# Substitutions in a minibinder against a Chloroflexota mRNA-degrading endonuclease

The starting design is a 75-residue minibinder that lays four strands against its target, an mRNA-degrading endonuclease from Chloroflexota. All structures and binding outcomes described here are computed, and none has been measured in an assay.

Target sequence: MTECPDRGDLITCYFGDTSGHEQSGYRRALVLSPIVINYPSHLAIVCPTTNQKRGYPFEVDIPEGLKVTGVILVNQLRTVDWSSRNVEIIDHLPKYELSKVQSLIAKLIF

Starting binder sequence: MSKEEVVKIVKRWAKMIKEKGFSEELKEELKKYGARVLKIDENFSIYGVKLGDYVILLIVSKDDPAVINKPDELN

A model of the two together, with the target as the first chain:
């Protein structure tokens, strides 16, 4: 049974068949939307992560000691169907890094 | 704008969401305070509003509900 993800969770999720090969398969992502949105909608807003740090402005470092490594790609927000995509919650991003992510989302808006 | 004023505004918006969802009245409030929107896809948008030194994020689903996502110090 897939557990409903909440804001700040680090998950694995299946990204379906796409023309972008680097995005297909089971990938890791940060959940941005809170459970109060995610549970009734069956959707979640996520930022994918990558181990290929490139130094771009919208990358947030994932701190040492978590089950996910690399950087969060804040400008690559997307929606996933967590209820049908075999989502697994594997860790949780500390509040400091989550606040950095939220600040960068604000910059995408303003 | 003071922290106390921000808290009052955010509480009013939360009450409006609870009573009426993402209503036209709430949309007009957000426009009044200079809200901007980031459309993610057909399912979600994020509204951002600057209130004093705070940035308030509202995540709005296609099918309602709307949720205020705000700094922890305002909870």
């Amino acid at each position: 049974m897939t557990e409903c993800p909440d804001r700040g969770d680090l998950i694995t999720c299946y990204f379906g068949d796409t023309s972008g090969h680097e995005q297909s398969g089971y990938r890791r992502a940060l959940v941005l939307s809170p459970i109060v949105i995610n549970y009734p909608s069956h959707l979640a807003i996520v930022c994918p992560t990558t181990n290929q740090k490139r130094g771009y402005p919208f990358e947030v470092d994932i701190p040492e000691g978590l089950k996910v490594t690399g950087v969060i790609l804040v400008n690559q927000l997307r929606t996933v169907d967590w209820s049908s995509r075999n989502v697994e919650i594997i860790d949780h991003l500390p509040k400091y890094e989550l606040s950095k992510v939220q600040s960068l989302i604000a910059k995408l808006i303003f | 704008m003071s922290k106390e004023e921000v808290v009052k505004i955010v509480k009013r918006w939360a009450k409006m969401i609870k009573e009426k969802g993402f209503s036209e009245e709430l949309k007009e409030e957000l426009k009044k305070y200079g809200a901007r929107v980031l459309k993610i896809d057909e399912n979600f948008s994020i509204y951002g509003v600057k209130l004093g030194d705070y940035v308030i994020l509202l995540i709005v689903s296609k099918d309602d509900p709307a949720v205020i996502n705000k700094p922890d110090e305002l909870n």

The binder's R36, L38, I46, K50, V55 and L57 meet the target's C-terminal stretch from I105 to F110. Binder residues I40, D41, N43 and F44 cover a neighboring patch that includes the target's L43, I45, L77 and T79. On the fourth strand, V67 rests on the target's P34, V36 and I37, while N69 hydrogen-bonds to the target's R7.

Each round alters the baseline, meaning the best design so far, and is judged against it. Substitutions always refer to binder positions.

## Round 1: R36V

The predicted effect of R36V on binding is strongly unfavorable. In the baseline, this first-strand arginine lies against the target's I109 and F110, whereas the variant cannot be placed on the target with confidence. Valine probably lacks the reach of arginine's long chain, although it also removes a charge. The arginine stays.

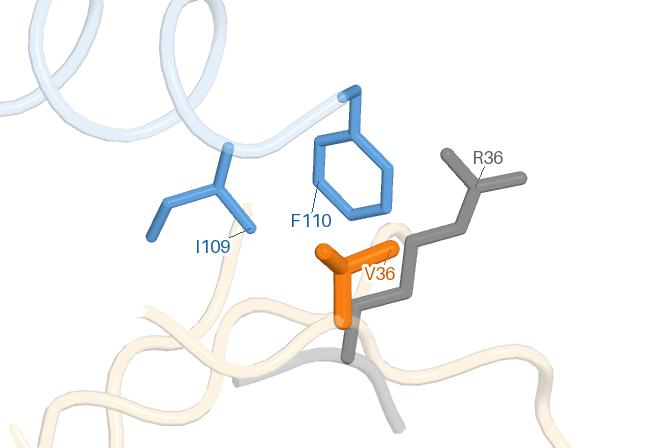
R36V beside the target's I109 and F110, with the old side chain in gray, the new one in orange and target residues in blue. In every panel, a dashed line is a polar contact in that particular model; some don't hold up in repeat predictions, and the text doesn't count them.

## Round 2: N69D

The N69D variant is predicted to be a much weaker binder than the baseline. N69 both touches and hydrogen-bonds to the target's R7, so aspartate might seem a natural partner, yet no reliable complex emerges. One possibility is that the site shields a carboxylate from water at a cost the arginine cannot repay. The substitution is dropped.

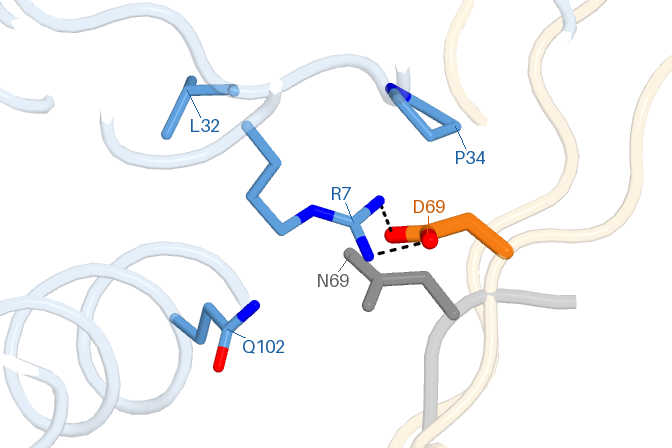
N69D with the target's R7, L32, P34 and Q102.

## Round 3: V49T

With V49T, the binder is expected to bind the target less avidly. Both side chains at this second-strand position only graze the target's F110, and binder I40 gains a contact with target R78, so the contacts do not explain the decline. Valine is retained.

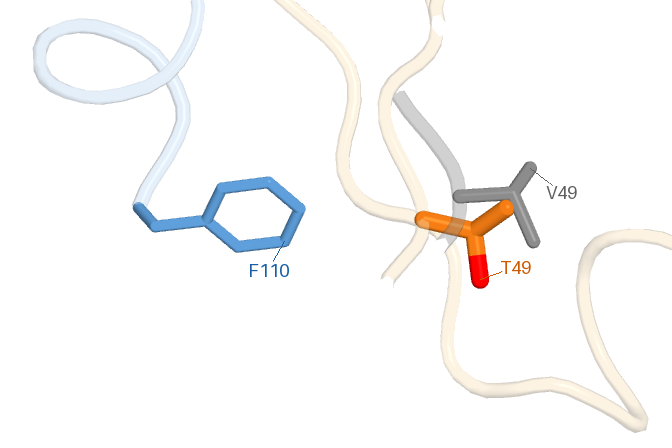
V49T near the target's F110.

## Round 4: R36L and F44M

Together, R36L and F44M have a strongly unfavorable predicted effect on binding. They replace the arginine beside the target's I109 and F110 and the second-strand ring that sits among its I37, L43, I45 and T79. Both replacements are hydrophobic, but the resulting binding mode is too uncertain to interpret. Either could be responsible, and neither is kept.

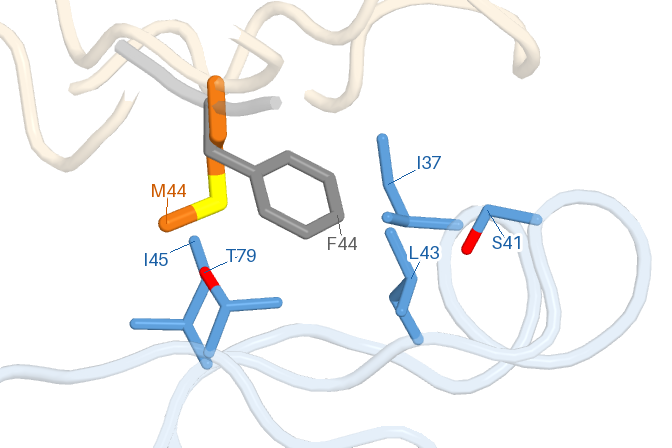
F44M, laid onto the earlier design's pose, with the target's I37, S41, L43, I45 and T79.

## Round 5: N69W

The N69W variant is predicted to be a far stronger binder than the baseline. Where asparagine meets only the target's R7, tryptophan reaches R7 and L32 in the target's loops and L98, Q102 and I105 in its C-terminal helix. The backbones of binder W69 and V55 now hydrogen-bond to Q102, which binder L57 also touches.

The broad indole ring appears to fill a largely nonpolar recess that asparagine leaves vacant. This evidently outweighs the loss of the hydrogen bond to R7, and of the contacts from binder I40 to target L77 and binder V67 to target V36. The variant becomes the baseline.

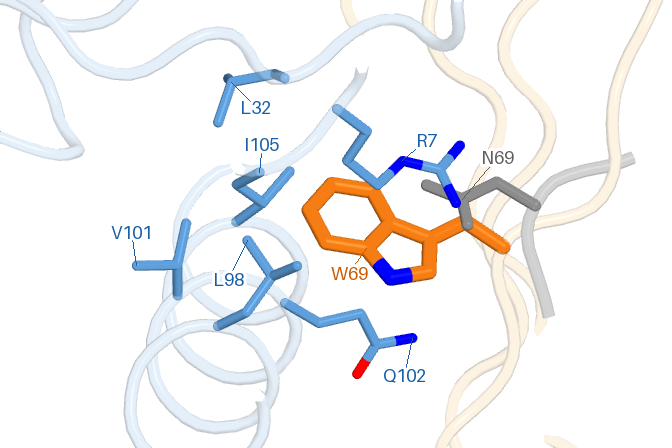
N69W among the target's R7, L32, L98, V101, Q102 and I105.

## Round 6: R36Q and I59G

With R36Q and I59G, the binder is expected to bind far less avidly. In the baseline, R36 meets the target's I109 and F110, and I59 on the third strand touches its I37. The variant has no dependable placement. Glutamine is shorter than arginine and uncharged, while glycine removes a side chain and tends to destabilize strands. Their effects cannot be separated, and both are discarded.

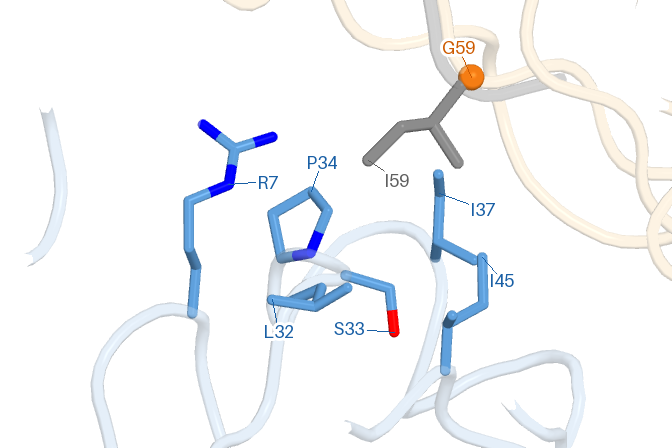
I59G, laid onto the earlier design's pose, with the target's R7, L32, S33, P34, I37 and I45.

## Round 7: W69V

The computed effect of W69V on binding is unfavorable. Valine merely brushes the target's R7 and Q102 and gives up L32, L98 and I105. Binder V55 also loses its backbone hydrogen bond to Q102, although the contacts with target L77 and V36 return. Hydrophobic character alone seems insufficient when the side chain is too short to span the recess. Tryptophan remains.

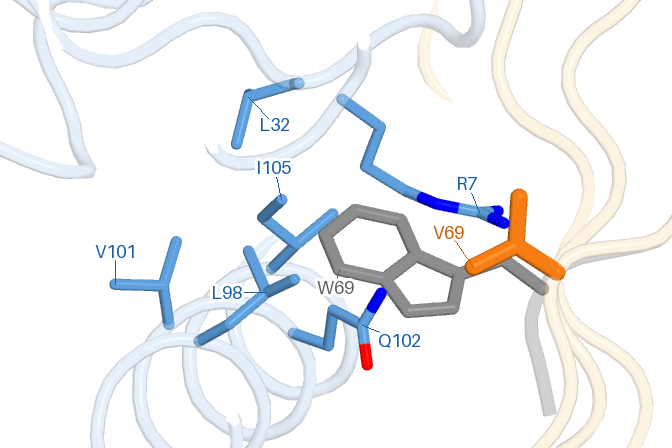
W69V among the target's R7, L32, L98, V101, Q102 and I105.

## Round 8: I40K

The I40K variant is predicted to be a much weaker binder than the baseline. The first-strand isoleucine rests on the target's I45, and with lysine the complex is no longer modelled with confidence. A positive charge plausibly fits poorly on this nonpolar surface, especially with the target's R78 nearby. Isoleucine is kept.

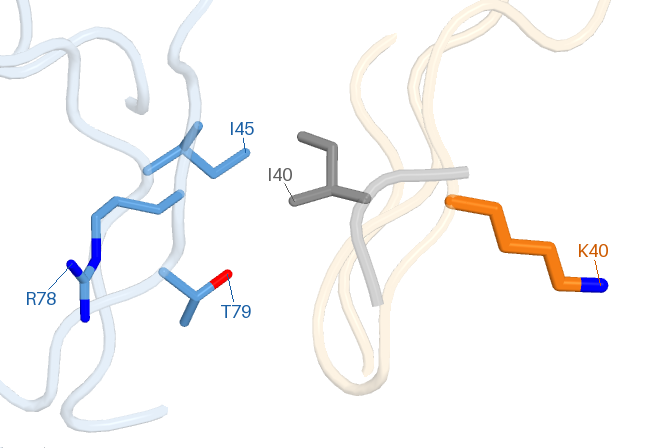
I40K, laid onto the earlier design's pose, with the target's I45, R78 and T79.

## Round 9: R36W

With R36W, the binder is expected to bind far less avidly. An aromatic ring might seem suited to the target's I109 and F110, which the arginine touches, but again no trustworthy arrangement results. Since both a small and a large hydrophobic residue fare badly here, the position may need arginine's flexible length, its charge, or both. The baseline is unchanged.

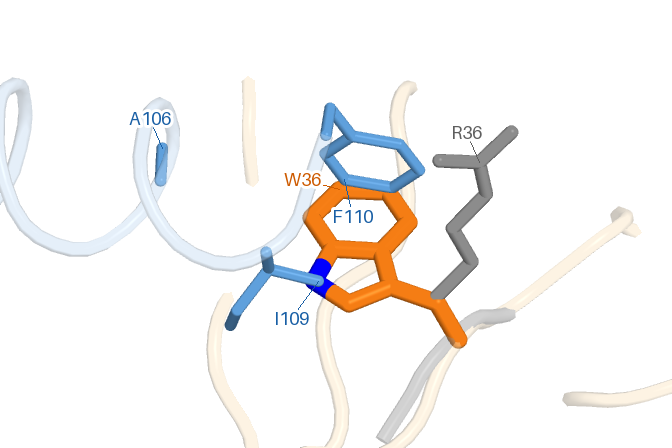
R36W, laid onto the earlier design's pose, with the target's A106, I109 and F110.

## Round 10: P65L and V67S

The predicted effect of P65L and V67S together is favorable. On the fourth strand, P65 only skims the target's V36 and I37, whereas leucine settles against its P40. Serine preserves valine's contacts with target P34 and I37. Elsewhere, binder I40 regains target L77 and binder F44 adds target A44, while R36 loses target I109.

Leucine may extend the hydrophobic interface, and replacing proline may let the strand adopt a more regular shape. Neither substitution is tested alone, however, so the gain belongs to the pair. Both enter the baseline.

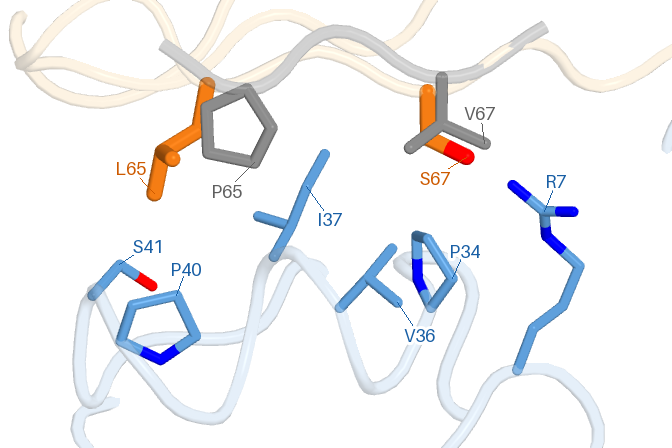
P65L and V67S with the target's R7, P34, V36, I37, P40 and S41.

## Round 11: P71T

The P71T variant is predicted to bind about as well as the baseline. Either residue at this loop position has only a glancing contact with the target's Q102. Binder R36 gains a hydrogen bond to the backbone of target I109, while binder V55 and L57 lose their links to Q102, with no evident net effect. Proline stays.

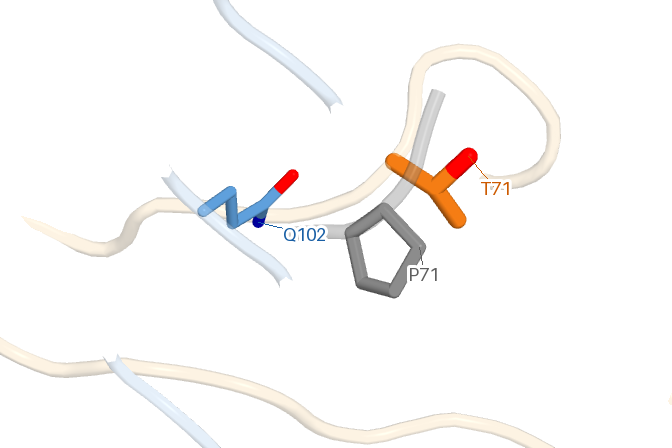
P71T near the target's Q102.

## Round 12: I68V

With I68V, the binder is expected to bind much as before. Isoleucine and valine both suit a strand, and both are at the limit of contact with the target's R7. New contacts from binder K62 to target S41 and L43, and from binder L65 to S41, bring no apparent benefit. The substitution is not adopted.

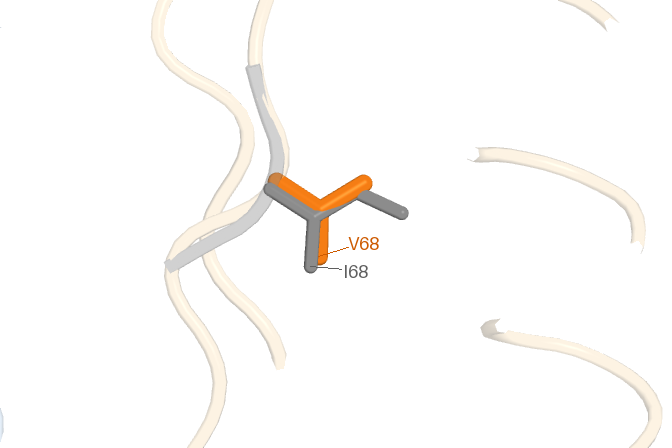
I68V, with no target residue close enough to be drawn.

## Round 13: W69Y

The computed effect of W69Y on binding is essentially null. Tyrosine still lies against the target's R7 and Q102 and keeps the hydrogen bond from its own backbone to Q102. It gives up tryptophan's nonpolar contacts with L32, L98 and I105, but its side chain hydrogen-bonds to the target backbone at L98 and Q102. A ring long enough to reach the helix can apparently trade some packing for polar anchoring. The baseline keeps tryptophan.

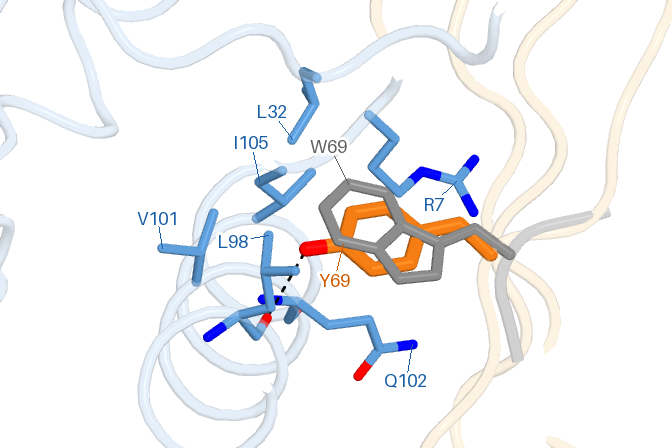
W69Y among the target's R7, L32, L98, V101, Q102 and I105.

## Round 14: K50R and I68A

The variant carrying K50R and I68A is predicted to be little different from the baseline in binding. K50 on the second strand leans on the target's F110, which arginine touches only lightly, and position 68 remains marginal to the target's R7. Preserving a long, positive side chain at one site and trimming a peripheral one at the other seems to cost little. Neither is carried forward.

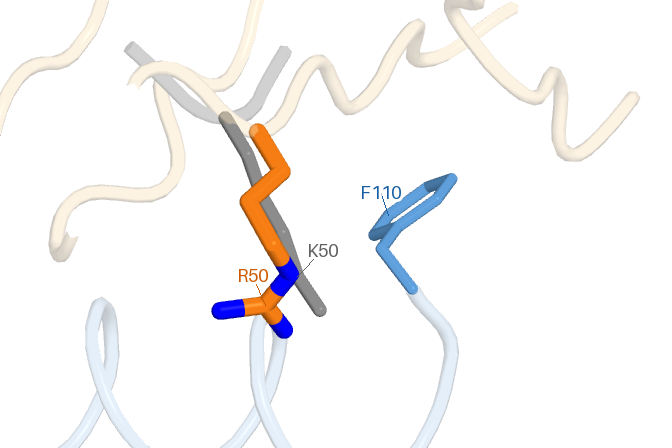
K50R beside the target's F110.

## Round 15: W69D

With W69D, the binder is expected to bind far less avidly. Aspartate forms a salt bridge with the target's R7 and a hydrogen bond to Q102, and binder D72 pairs with target K95. However, the ring's contacts with target L32, L98 and I105 disappear, and binder V55 loses its hold on target Q102, A106 and F110.

These attractive polar pairings seem unable to compensate for an emptied recess. Aspartate also fares badly against the similarly sized asparagine in round 2, which suggests that its charge is a further liability. Tryptophan is retained.

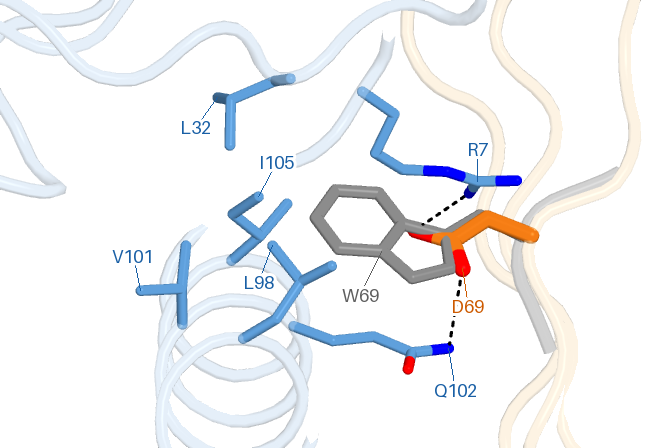
W69D among the target's R7, L32, L98, V101, Q102 and I105.

## Round 16: S67I

The predicted effect of S67I on binding is negligible. Isoleucine keeps serine's contacts with the target's P34 and I37 and adds V36, while binder F44 loses target A44. The position thus seems to accept either a small polar or a branched hydrophobic residue. This hints that L65 matters more than S67 to the gain in round 10, without establishing it. Serine stays.

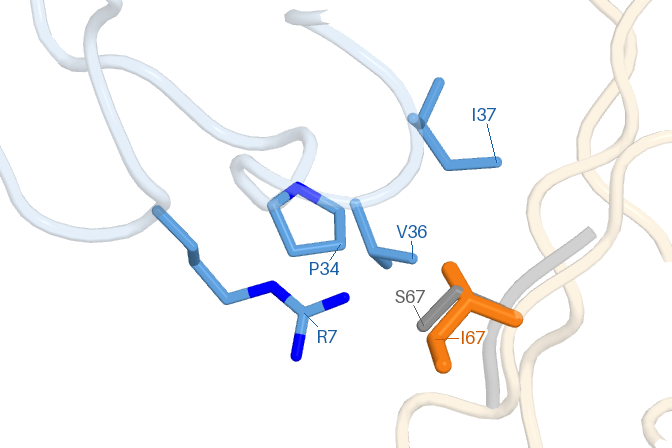
S67I with the target's R7, P34, V36 and I37.

## Round 17: F44Y

The F44Y variant is predicted to be a much weaker binder than the baseline. Tyrosine retains the contacts with the target's I37, L43, I45 and T79, loses A44, and adds hydrogen bonds to S41 and the backbone of L43. These changes do not readily explain so large a decline, since A44 is also lost in round 16 without penalty. The hydroxyl may crowd a snug pocket, or cost more to strip of water than its hydrogen bonds return. Phenylalanine remains.

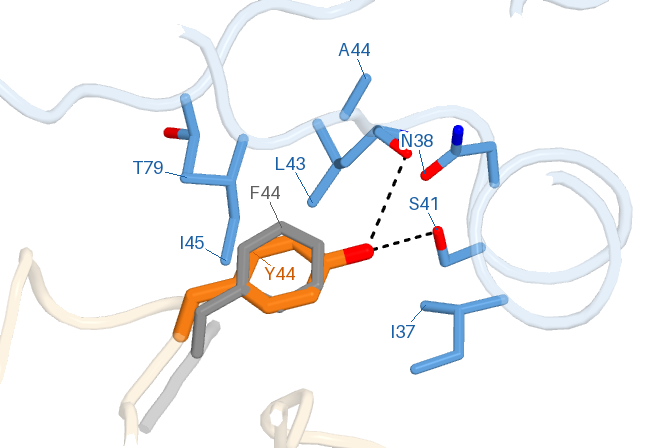
F44Y among the target's I37, N38, S41, L43, A44, I45 and T79.

## Round 18: I68W

With I68W, the binder is expected to bind about as avidly as before. Even tryptophan, like isoleucine, scarcely reaches the target's R7, and scattered new contacts elsewhere with target S41, R78 and T79 make no clear difference. Neighboring side chains on a strand point in opposite directions, which probably explains why a ring matters at position 69 but not at 68. The baseline stands.

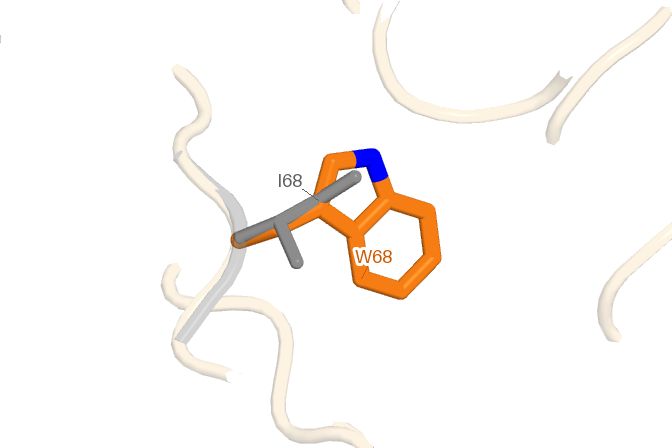
I68W, with no target residue close enough to be drawn.

## Round 19: K70F

The computed effect of K70F on binding is close to null. Lysine and phenylalanine in this loop both just brush the target's Q102, and the only added contact is between binder L65 and target I37. The ring apparently finds no surface to cover, and it is not adopted.

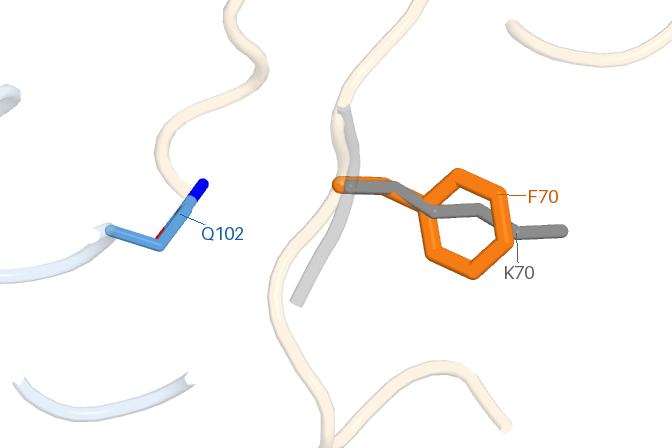
K70F near the target's Q102.

## The final design

The best design overall is the baseline from round 10, which carries P65L, V67S and N69W. It is predicted to bind far better than the starting design, and its interface is modelled with confidence.

Final binder sequence: MSKEEVVKIVKRWAKMIKEKGFSEELKEELKKYGARVLKIDENFSIYGVKLGDYVILLIVSKDDLASIWKPDELN

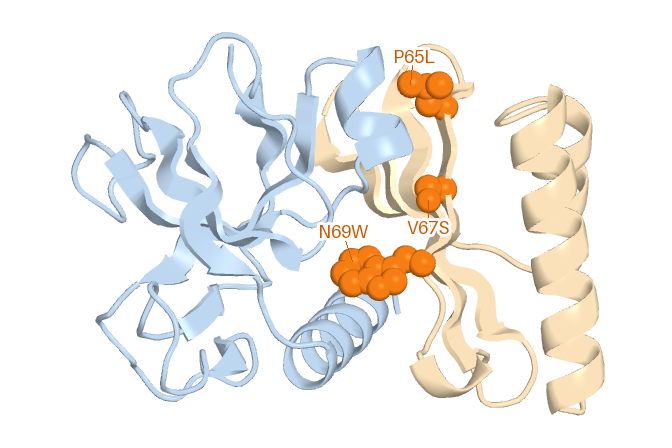
The whole final complex, with the target in pale blue, the binder in pale orange and the side chains that differ from the start as orange spheres.

## What the target asks of a binder

The predictions favor a large aromatic residue, tryptophan or tyrosine, at binder position 69, between the target's R7 and the helix bearing L98, Q102 and I105. They also favor phenylalanine at 44, among the target's I37, L43, I45 and T79, with isoleucine at 40 nearby and arginine at 36 beside the target's F110. Leucine at 65, against the target's P40, is favored in combination with serine or isoleucine at 67. Binder L38, I46, V55 and L57 form a hydrophobic layer over the target's C-terminal helix, and D41 hydrogen-bonds to its T79, although no round tests these residues.

The predictions disfavor aspartate or valine at 69, tyrosine at 44, lysine at 40, threonine at 49, and valine or tryptophan at 36. Positions 68, 70 and 71 hardly meet the target and tolerate the substitutions tried. Overall, the modelled interface rewards side chains that fit the target's nonpolar recesses, and an added hydrogen bond or salt bridge is no guarantee of stronger predicted binding.